The target is the DNA repair protein RecO from Actinomycetes, possibly just one domain of it.

Target sequence: MLDAFLLRSLAVNGYAPSFSNCAKCGMPGPNRFFSVAAGGSVCVDCRVPGSVVPSAQALVLLGALLTGDWETADACEPRYVREGSGLVSAYLHWHLERGLRSLRYVEK

Starting minibinder sequence: PSRRDRRRALRILRKEYRKARRASPNPELHRRLRRLIDRVINDPNASLGEVFTEFLRVLKEFAQ

All structures and binding effects described here are computed, and however plausible, none has been measured.

The first candidate makes two substitutions in the starting binder, Ala23Glu and Thr53Arg. Ala23, in helix 1, grazes the target's Leu100 and Leu103, while Thr53, in helix 3, hydrogen-bonds to target Ser9 and Asn13 and packs against Ser9 and Val12. The candidate ranks far lower, so the starting design remains the incumbent, the best design so far. No reliable complex is predicted. A charge beside leucines and a long arginine in a close-fitting threonine site are both plausible causes.

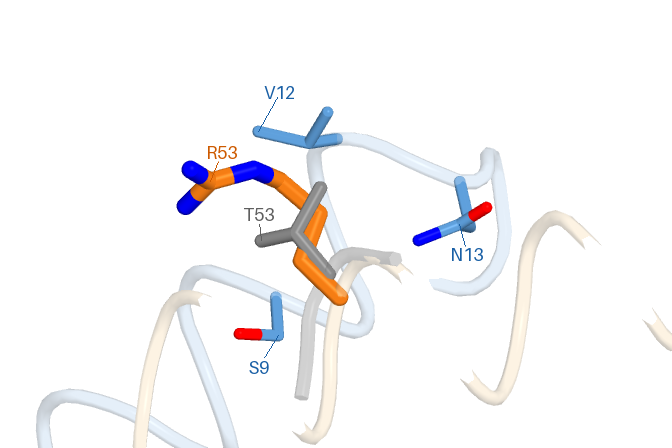
Thr53Arg beside target Ser9, Val12 and Asn13, with the old side chain in gray, the new one in orange and target residues in blue. Here and below, any dashes link polar atoms that lie close in one sampled model; the text follows the consensus of the predictions, so the two can differ.

Leu59Lys and Phe62Ser both alter helix 3 of the binder. Leu59 lightly brushes target Leu96, Leu100 and Leu103, and Phe62 just reaches Leu103. The pair is predicted to be very harmful. The binder finds no settled placement, perhaps because even lightly engaged hydrophobic residues help shelter this leucine patch or hold the binder's helices together.

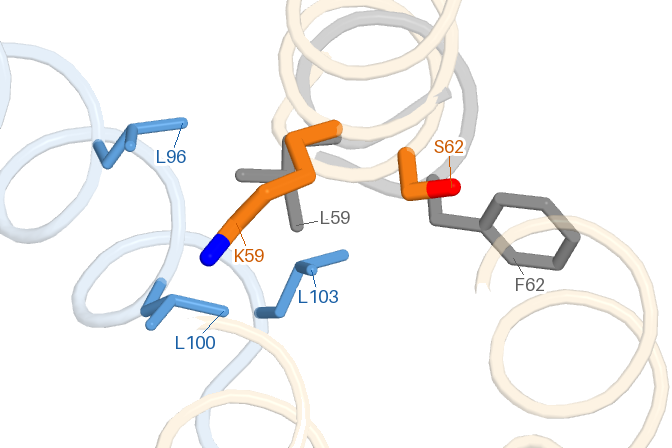
Leu59Lys and Phe62Ser with target Leu96, Leu100 and Leu103.

Next come Asp5Arg, in helix 1, and Leu59Val. Asp5 rests against the target's Leu2, and Leu59 lies at the edge of the leucine patch. This candidate ranks higher and becomes the incumbent. Arg5 packs on target Met1 as well as Leu2, and Val59 settles against Leu96, Gly99 and Leu100, although binder Lys60 stops packing on Asn13. Closer packing at either site could account for the gain.

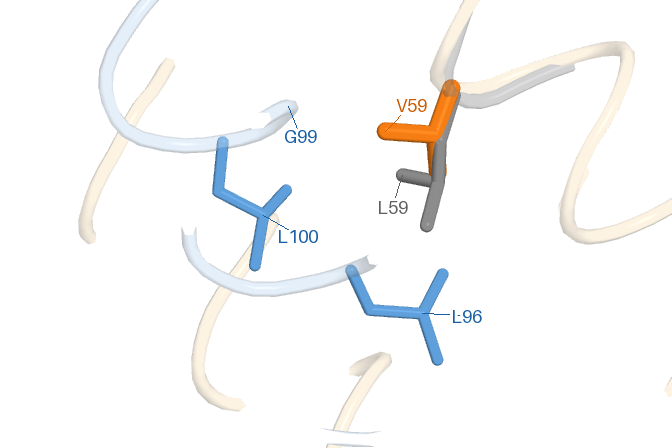
Leu59Val with target Leu96, Gly99 and Leu100.

Ile12Tyr, Thr53Ile and Gln64Glu are tried together. Binder Ile12 skims target Leu6, Ser89, Leu92 and His93, Thr53 hydrogen-bonds to Ser9 and Asn13, and the terminal Gln64 hardly meets Val106. The set is predicted to be harmful. Tyr12 bonds to His93 and packs on Leu96, Ile53 packs on Leu6, Ser9 and Leu10 without the threonine's hydrogen bonds, and Glu64 holds no lasting contact. Binder Arg8 also loses its links to Leu2, Asp3 and Ser89, and binder Glu16 ends up near the like-charged Glu97. The new packing apparently cannot repay the lost polar contacts.

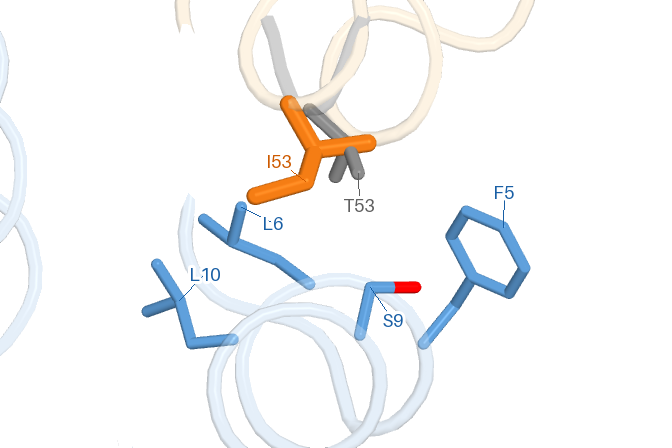
Thr53Ile with target Phe5, Leu6, Ser9 and Leu10, the old binder laid onto the new pose.

Ala20Ile and Ala23Glu enlarge two alanines in helix 1. In the incumbent, Ala20 grazes the target's Leu100 and Ala23 packs against it. The result ranks far lower, with no dependable binding mode. Ala23Glu has now featured in two such results, which suggests that a carboxylate suits this hydrophobic spot poorly, though isoleucine may also crowd it.

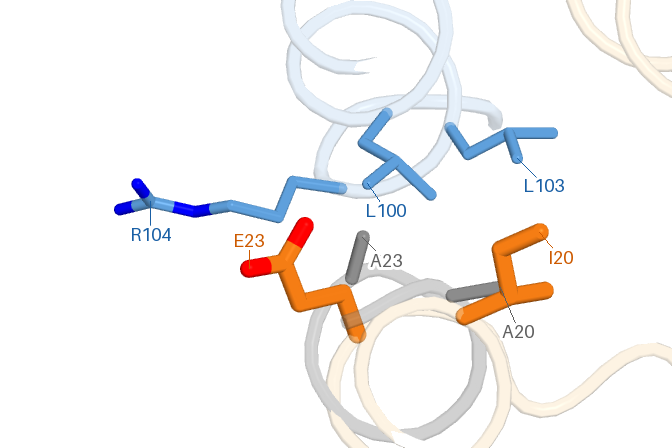
Ala23Glu and Ala20Ile with target Leu100, Leu103 and Arg104.

Pro25Arg changes the loop after the binder's first helix, where the proline is only just in reach of target Glu107. The substitution is predicted to be helpful and is carried forward. Arg25 hydrogen-bonds to Glu107 through its backbone. Proline has no amide hydrogen to donate, so the gain may come from freeing the backbone more than from adding a positive charge.

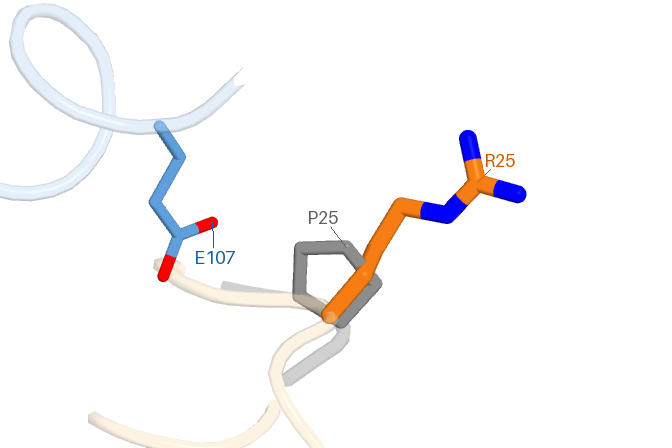
Pro25Arg with target Glu107.

The next candidate combines Arg8His and Arg57Gly. The binder's Arg8 packs on target Leu2, forms a salt bridge with Asp3 and hydrogen-bonds to Ser89, while Arg57 bonds to Asn13 through its backbone. It ranks far lower than the incumbent. His8 retains only the Leu2 packing, and Gly57 keeps the backbone bond. Histidine probably lacks the reach and charge to replace arginine, and glycine may also loosen helix 3.

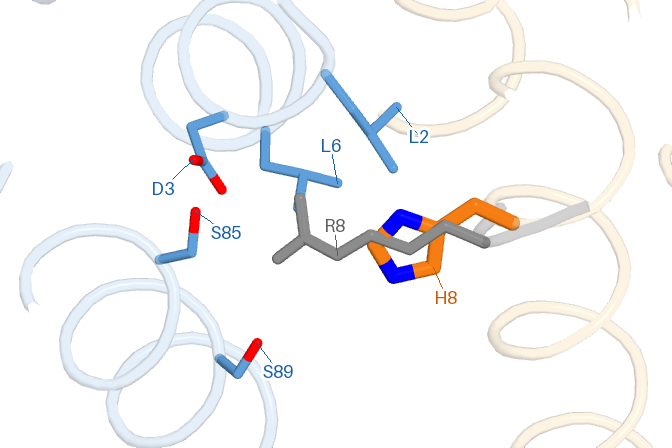
Arg8His with target Leu2, Asp3, Leu6, Ser85 and Ser89.

Ala20Glu and Phe62Leu act on binder residues with only glancing contacts, Ala20 with target Leu100 and Phe62 with Leu103 and Val106. Together they are predicted to be strongly harmful, and the complex cannot be modelled with confidence. Such faint contacts explain little, though glutamate would bring a charge up against the leucines and the phenylalanine may support the binder's fold.

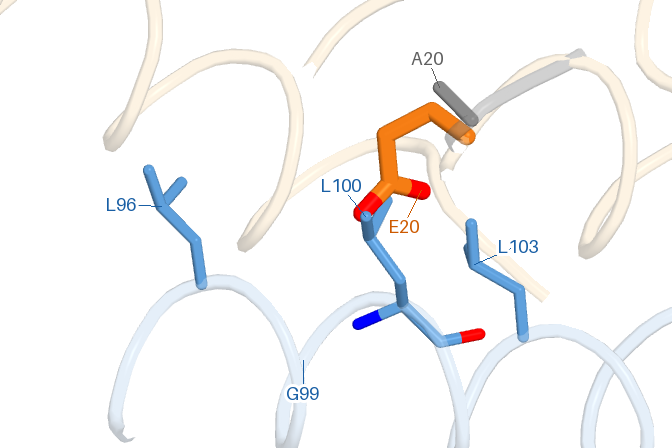
Ala20Glu with target Leu96, Gly99, Leu100 and Leu103, the variant laid onto the earlier design's pose.

Glu16Tyr and Leu56Phe introduce aromatic rings in helices 1 and 3. Glu16 hydrogen-bonds to target His93 and packs on Leu96, and Leu56 nestles among Ser9, Leu10, Asn13, Tyr15, Leu92 and Leu96. This pair ranks lower. Tyr16 keeps the His93 bond and spreads across Leu92, Leu96 and Leu100. Phe56 keeps the leucine's partners except Tyr15, but binder Arg8 loses its bond to Ser89 and Thr53 its packing on Ser9. A bulkier residue in the central pocket may be nudging the binder out of place.

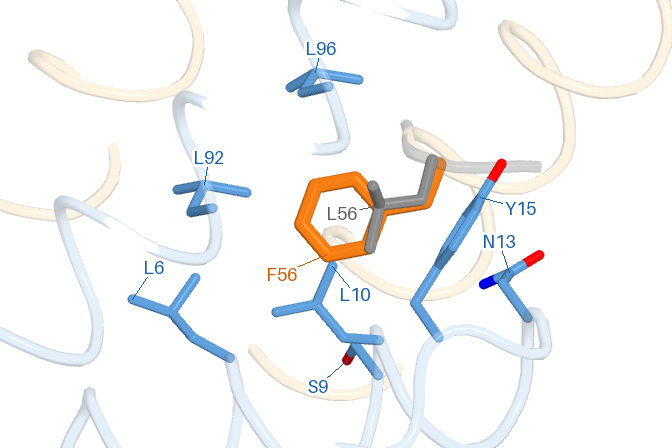
Leu56Phe with target Leu6, Ser9, Leu10, Asn13, Tyr15, Leu92 and Leu96.

Ala9Thr, Leu29Ile and Leu56Ser touch all three binder helices. Ala9 lies against target Leu2, Leu29 against Leu103, and Leu56 in the pocket between the target's helices. The combination is predicted to be very harmful and yields no trustworthy pose. Serine would leave a largely hydrophobic pocket unfilled, making it the likeliest cause, although the other two substitutions cannot be cleared.

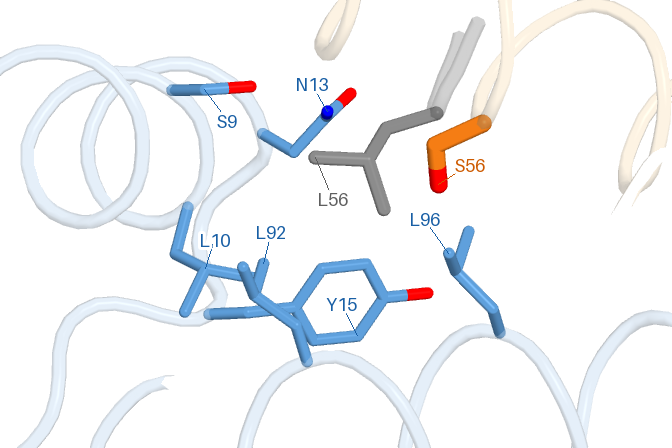
Leu56Ser with target Ser9, Leu10, Asn13, Tyr15, Leu92 and Leu96.

Another candidate carries Ser24Phe, Val59Leu and Lys60Ile. In the binder's loop, Ser24 packs on target Leu103 and hydrogen-bonds to Glu107. Val59 meets Leu96, Gly99 and Leu100, and Lys60 bonds to the backbone of Asn13. It ranks far lower, and its placement on the target is uncertain. The starting design docked with Leu59, so suspicion falls on the other two substitutions, each of which removes a hydrogen-bonding side chain.

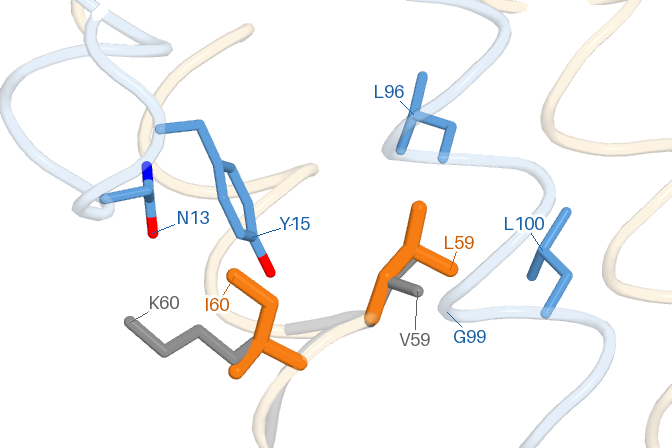
Val59Leu and Lys60Ile with target Asn13, Tyr15, Leu96, Gly99 and Leu100, the variant laid onto the earlier design's pose.

Ala20Ser, Leu56Val and Ala63Phe follow. Binder Ala20 skims target Leu100, Leu56 fills the central pocket, and Ala63 sits against Gly99. The predicted effect is severely harmful, with no convincing complex. Valine may be too short for the pocket and phenylalanine too large for the space beside Gly99, while serine adds polarity near a leucine. Their shares cannot be separated.

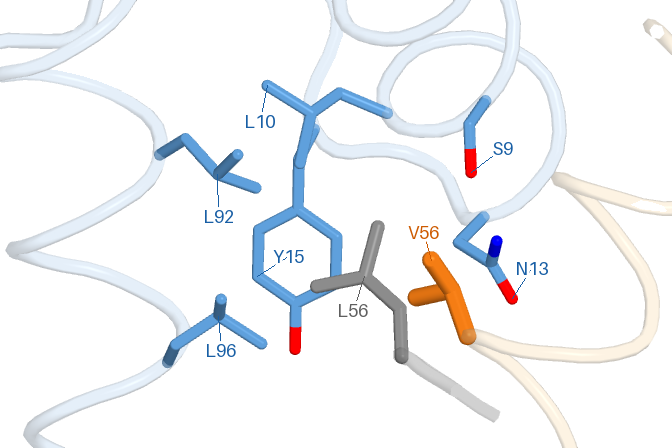
Leu56Val with target Ser9, Leu10, Asn13, Tyr15, Leu92 and Leu96.

Arg5Asp, Arg14Glu and Glu16Tyr all fall in helix 1. Arg5 by now only brushes target Met1, Leu2 and Phe5, Arg14 has no regular partner, and Glu16 contacts His93 and Leu96. The candidate ranks higher and takes over as the incumbent. The restored Asp5 packs on Leu2 and bonds to its backbone, and Glu14 stays clear of the target. Tyr16 keeps the His93 bond while covering Leu96, Glu97 and Leu100, and binder Lys19 gains a salt bridge to Glu97. Tyrosine plausibly suits this mixed surface, though it is not tested alone. Its presence here also points to Phe56 as the burden in the earlier pairing.

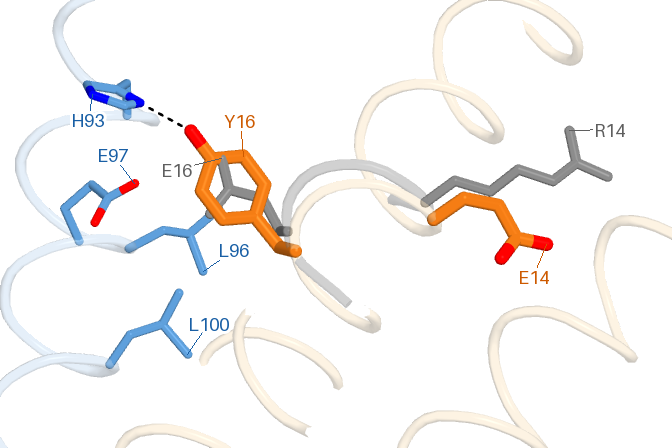
Glu16Tyr and Arg14Glu, with target His93, Leu96, Glu97 and Leu100.

Gly49Thr and Val59Leu are both in helix 3. Gly49 offers a backbone hydrogen bond to target Ser9, and Val59 now packs only on Gly99. The pair is predicted to be helpful, and both substitutions are kept. Thr49 preserves the bond and adds packing on the target's Arg8, whereas Leu59 merely grazes Leu96 and Leu103. Elsewhere, binder Tyr16 gains a bond to Glu97, Ser24 packs on Leu103 and Leu48 reaches Phe5. Filling the space beside the glycine may help, as may leucine's greater helix propensity.

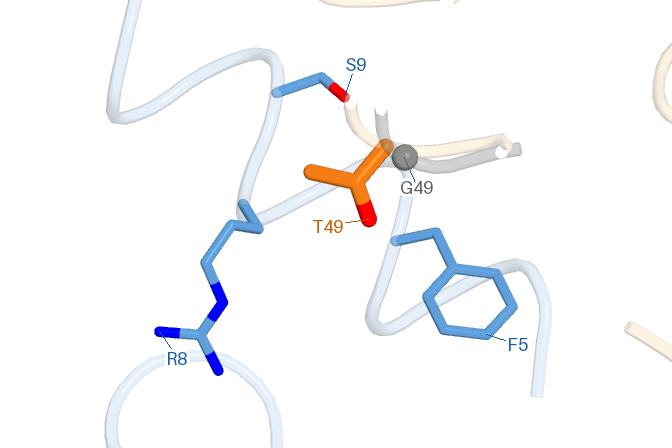
Gly49Thr with target Phe5, Arg8 and Ser9.

In the next candidate, Phe52Leu accompanies Arg57Tyr. Binder Phe52 packs on target Leu6, and Arg57 makes its backbone bond to Asn13. This design ranks lower. Both contacts survive, but binder Tyr16 loses its His93 packing and Glu97 bond, and Leu48 comes away from Leu2. The smaller residue at 52 may let the binder shift, although the local contacts do not settle the cause.

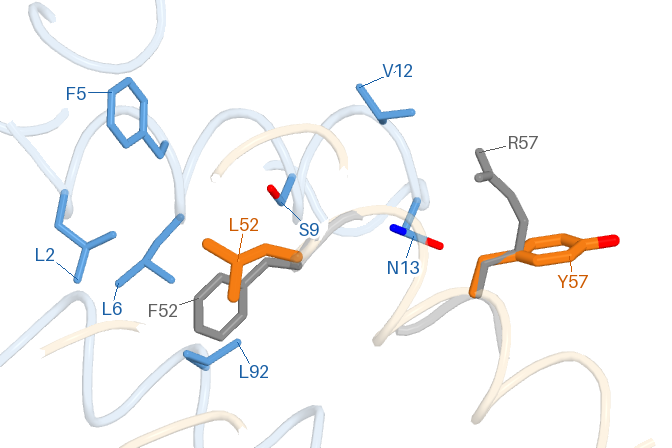
Phe52Leu and Arg57Tyr with target Leu2, Phe5, Leu6, Ser9, Val12, Asn13 and Leu92.

Tyr16Asn is paired with Ala63Asn. The binder's Tyr16 hydrogen-bonds to target His93 and Glu97 and lies across them, Leu96 and Leu100, while Ala63 rests on Ser102. The change is predicted to be harmful. Asn16 touches only Leu96, and Asn63 keeps Ser102 and adds a bond to the backbone of Leu103. That addition probably falls short of replacing the tyrosine's broad coverage.

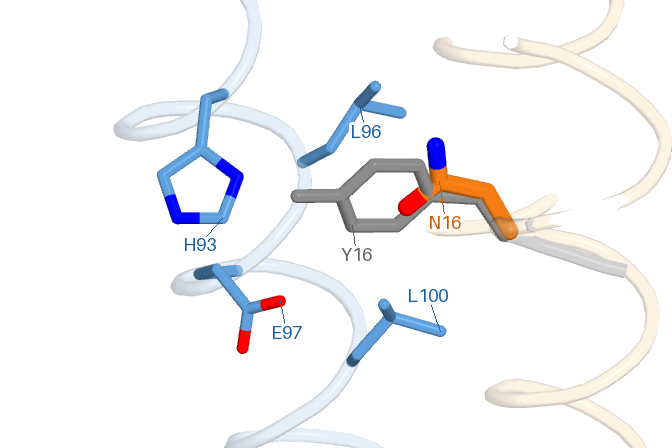
Tyr16Asn with target His93, Leu96, Glu97 and Leu100.

Leu48Val shortens a side chain near the start of the binder's helix 3 that packs on target Leu2 and Phe5. On its own, it ranks far lower. Val48 scarcely reaches Leu2 and loses Phe5, which suggests that this site needs leucine's length as well as its hydrophobicity.

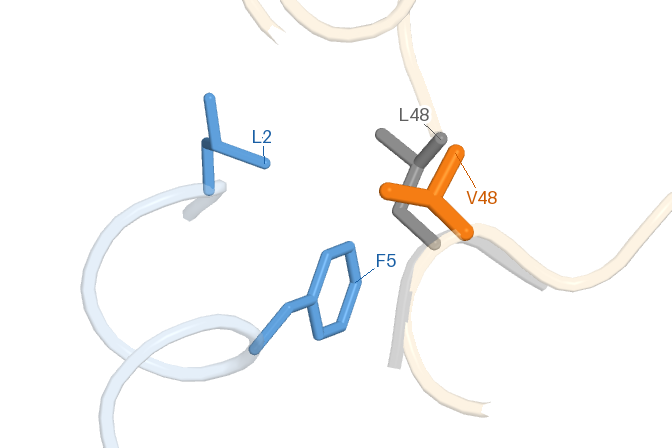
Leu48Val with target Leu2 and Phe5.

Leu29Met and Thr49Phe are tested together. Leu29, in the binder's helix 2, packs on target Leu103, and Thr49 contacts Arg8 and Ser9. The pair is predicted to be harmless but no improvement, so the incumbent stays. Met29 keeps Leu103, and Phe49 holds the backbone bond while spreading over Phe5, Arg8, Ser9 and Val12. Binder Leu48 loses Phe5, however, and Asp5 loses Met1, so the ring may simply trade one contact for another.

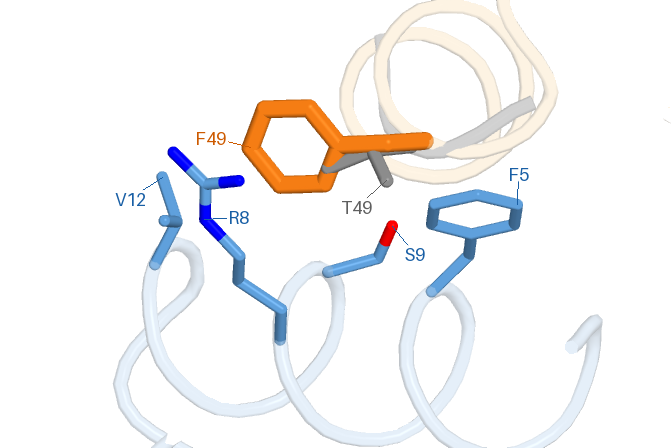
Thr49Phe with target Phe5, Arg8, Ser9 and Val12.

The best design overall is the incumbent produced by Gly49Thr and Val59Leu. It ranks far higher than the start and has a confidently predicted interface. With positions 5 and 59 back at their original residues, its net substitutions are Arg14Glu, Glu16Tyr, Pro25Arg and Gly49Thr.

Final sequence: PSRRDRRRALRILEKYYRKARRASRNPELHRRLRRLIDRVINDPNASLTEVFTEFLRVLKEFAQ

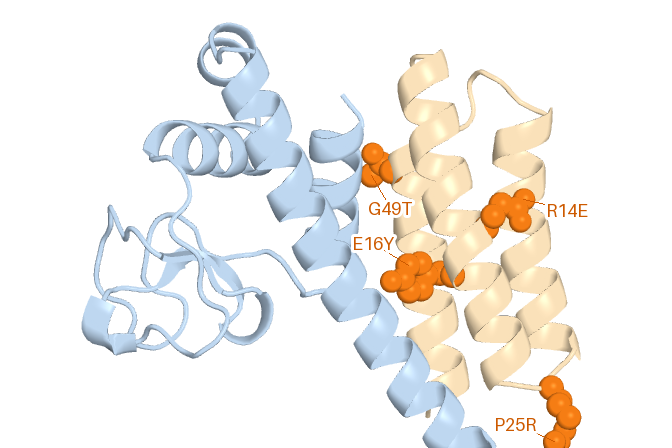
The whole final complex, with the target in pale blue, the binder in pale orange and side chains that differ from the start as orange spheres.

Against this target, the predictions favor hydrophobic side chains of well-matched size along the binder's helix 3. Leu48 covers target Leu2 and Phe5, Phe52 meets Leu6, and Leu56 fills the pocket by Leu10, Leu92 and Leu96. Leu48 has the most direct support, though every candidate that replaces Phe52 or Leu56 also ranks lower. Position 49 accepts threonine or phenylalanine, and position 59 leucine or valine.

Around that core, the favored polar contacts are binder Arg8 with target Asp3 and Ser89, Thr53 with Ser9 and Asn13, Lys60 with Asn13, Lys19 with Glu97, and Ser24 with Glu107. Tyrosine at binder position 16 appears to suit the surface formed by His93, Leu96, Glu97 and Leu100, and arginine is preferred to proline at 25.

The predictions argue against shortening Leu48, resizing Leu56 or giving up the polar side chains at 8, 24, 53 and 60. They also favor leaving alanine at 20, 23 and 63, keeping Phe62, and keeping new charges away from the target's Leu96, Leu100 and Leu103. Apart from Leu48, these cautions rest on combined substitutions and are correspondingly less certain.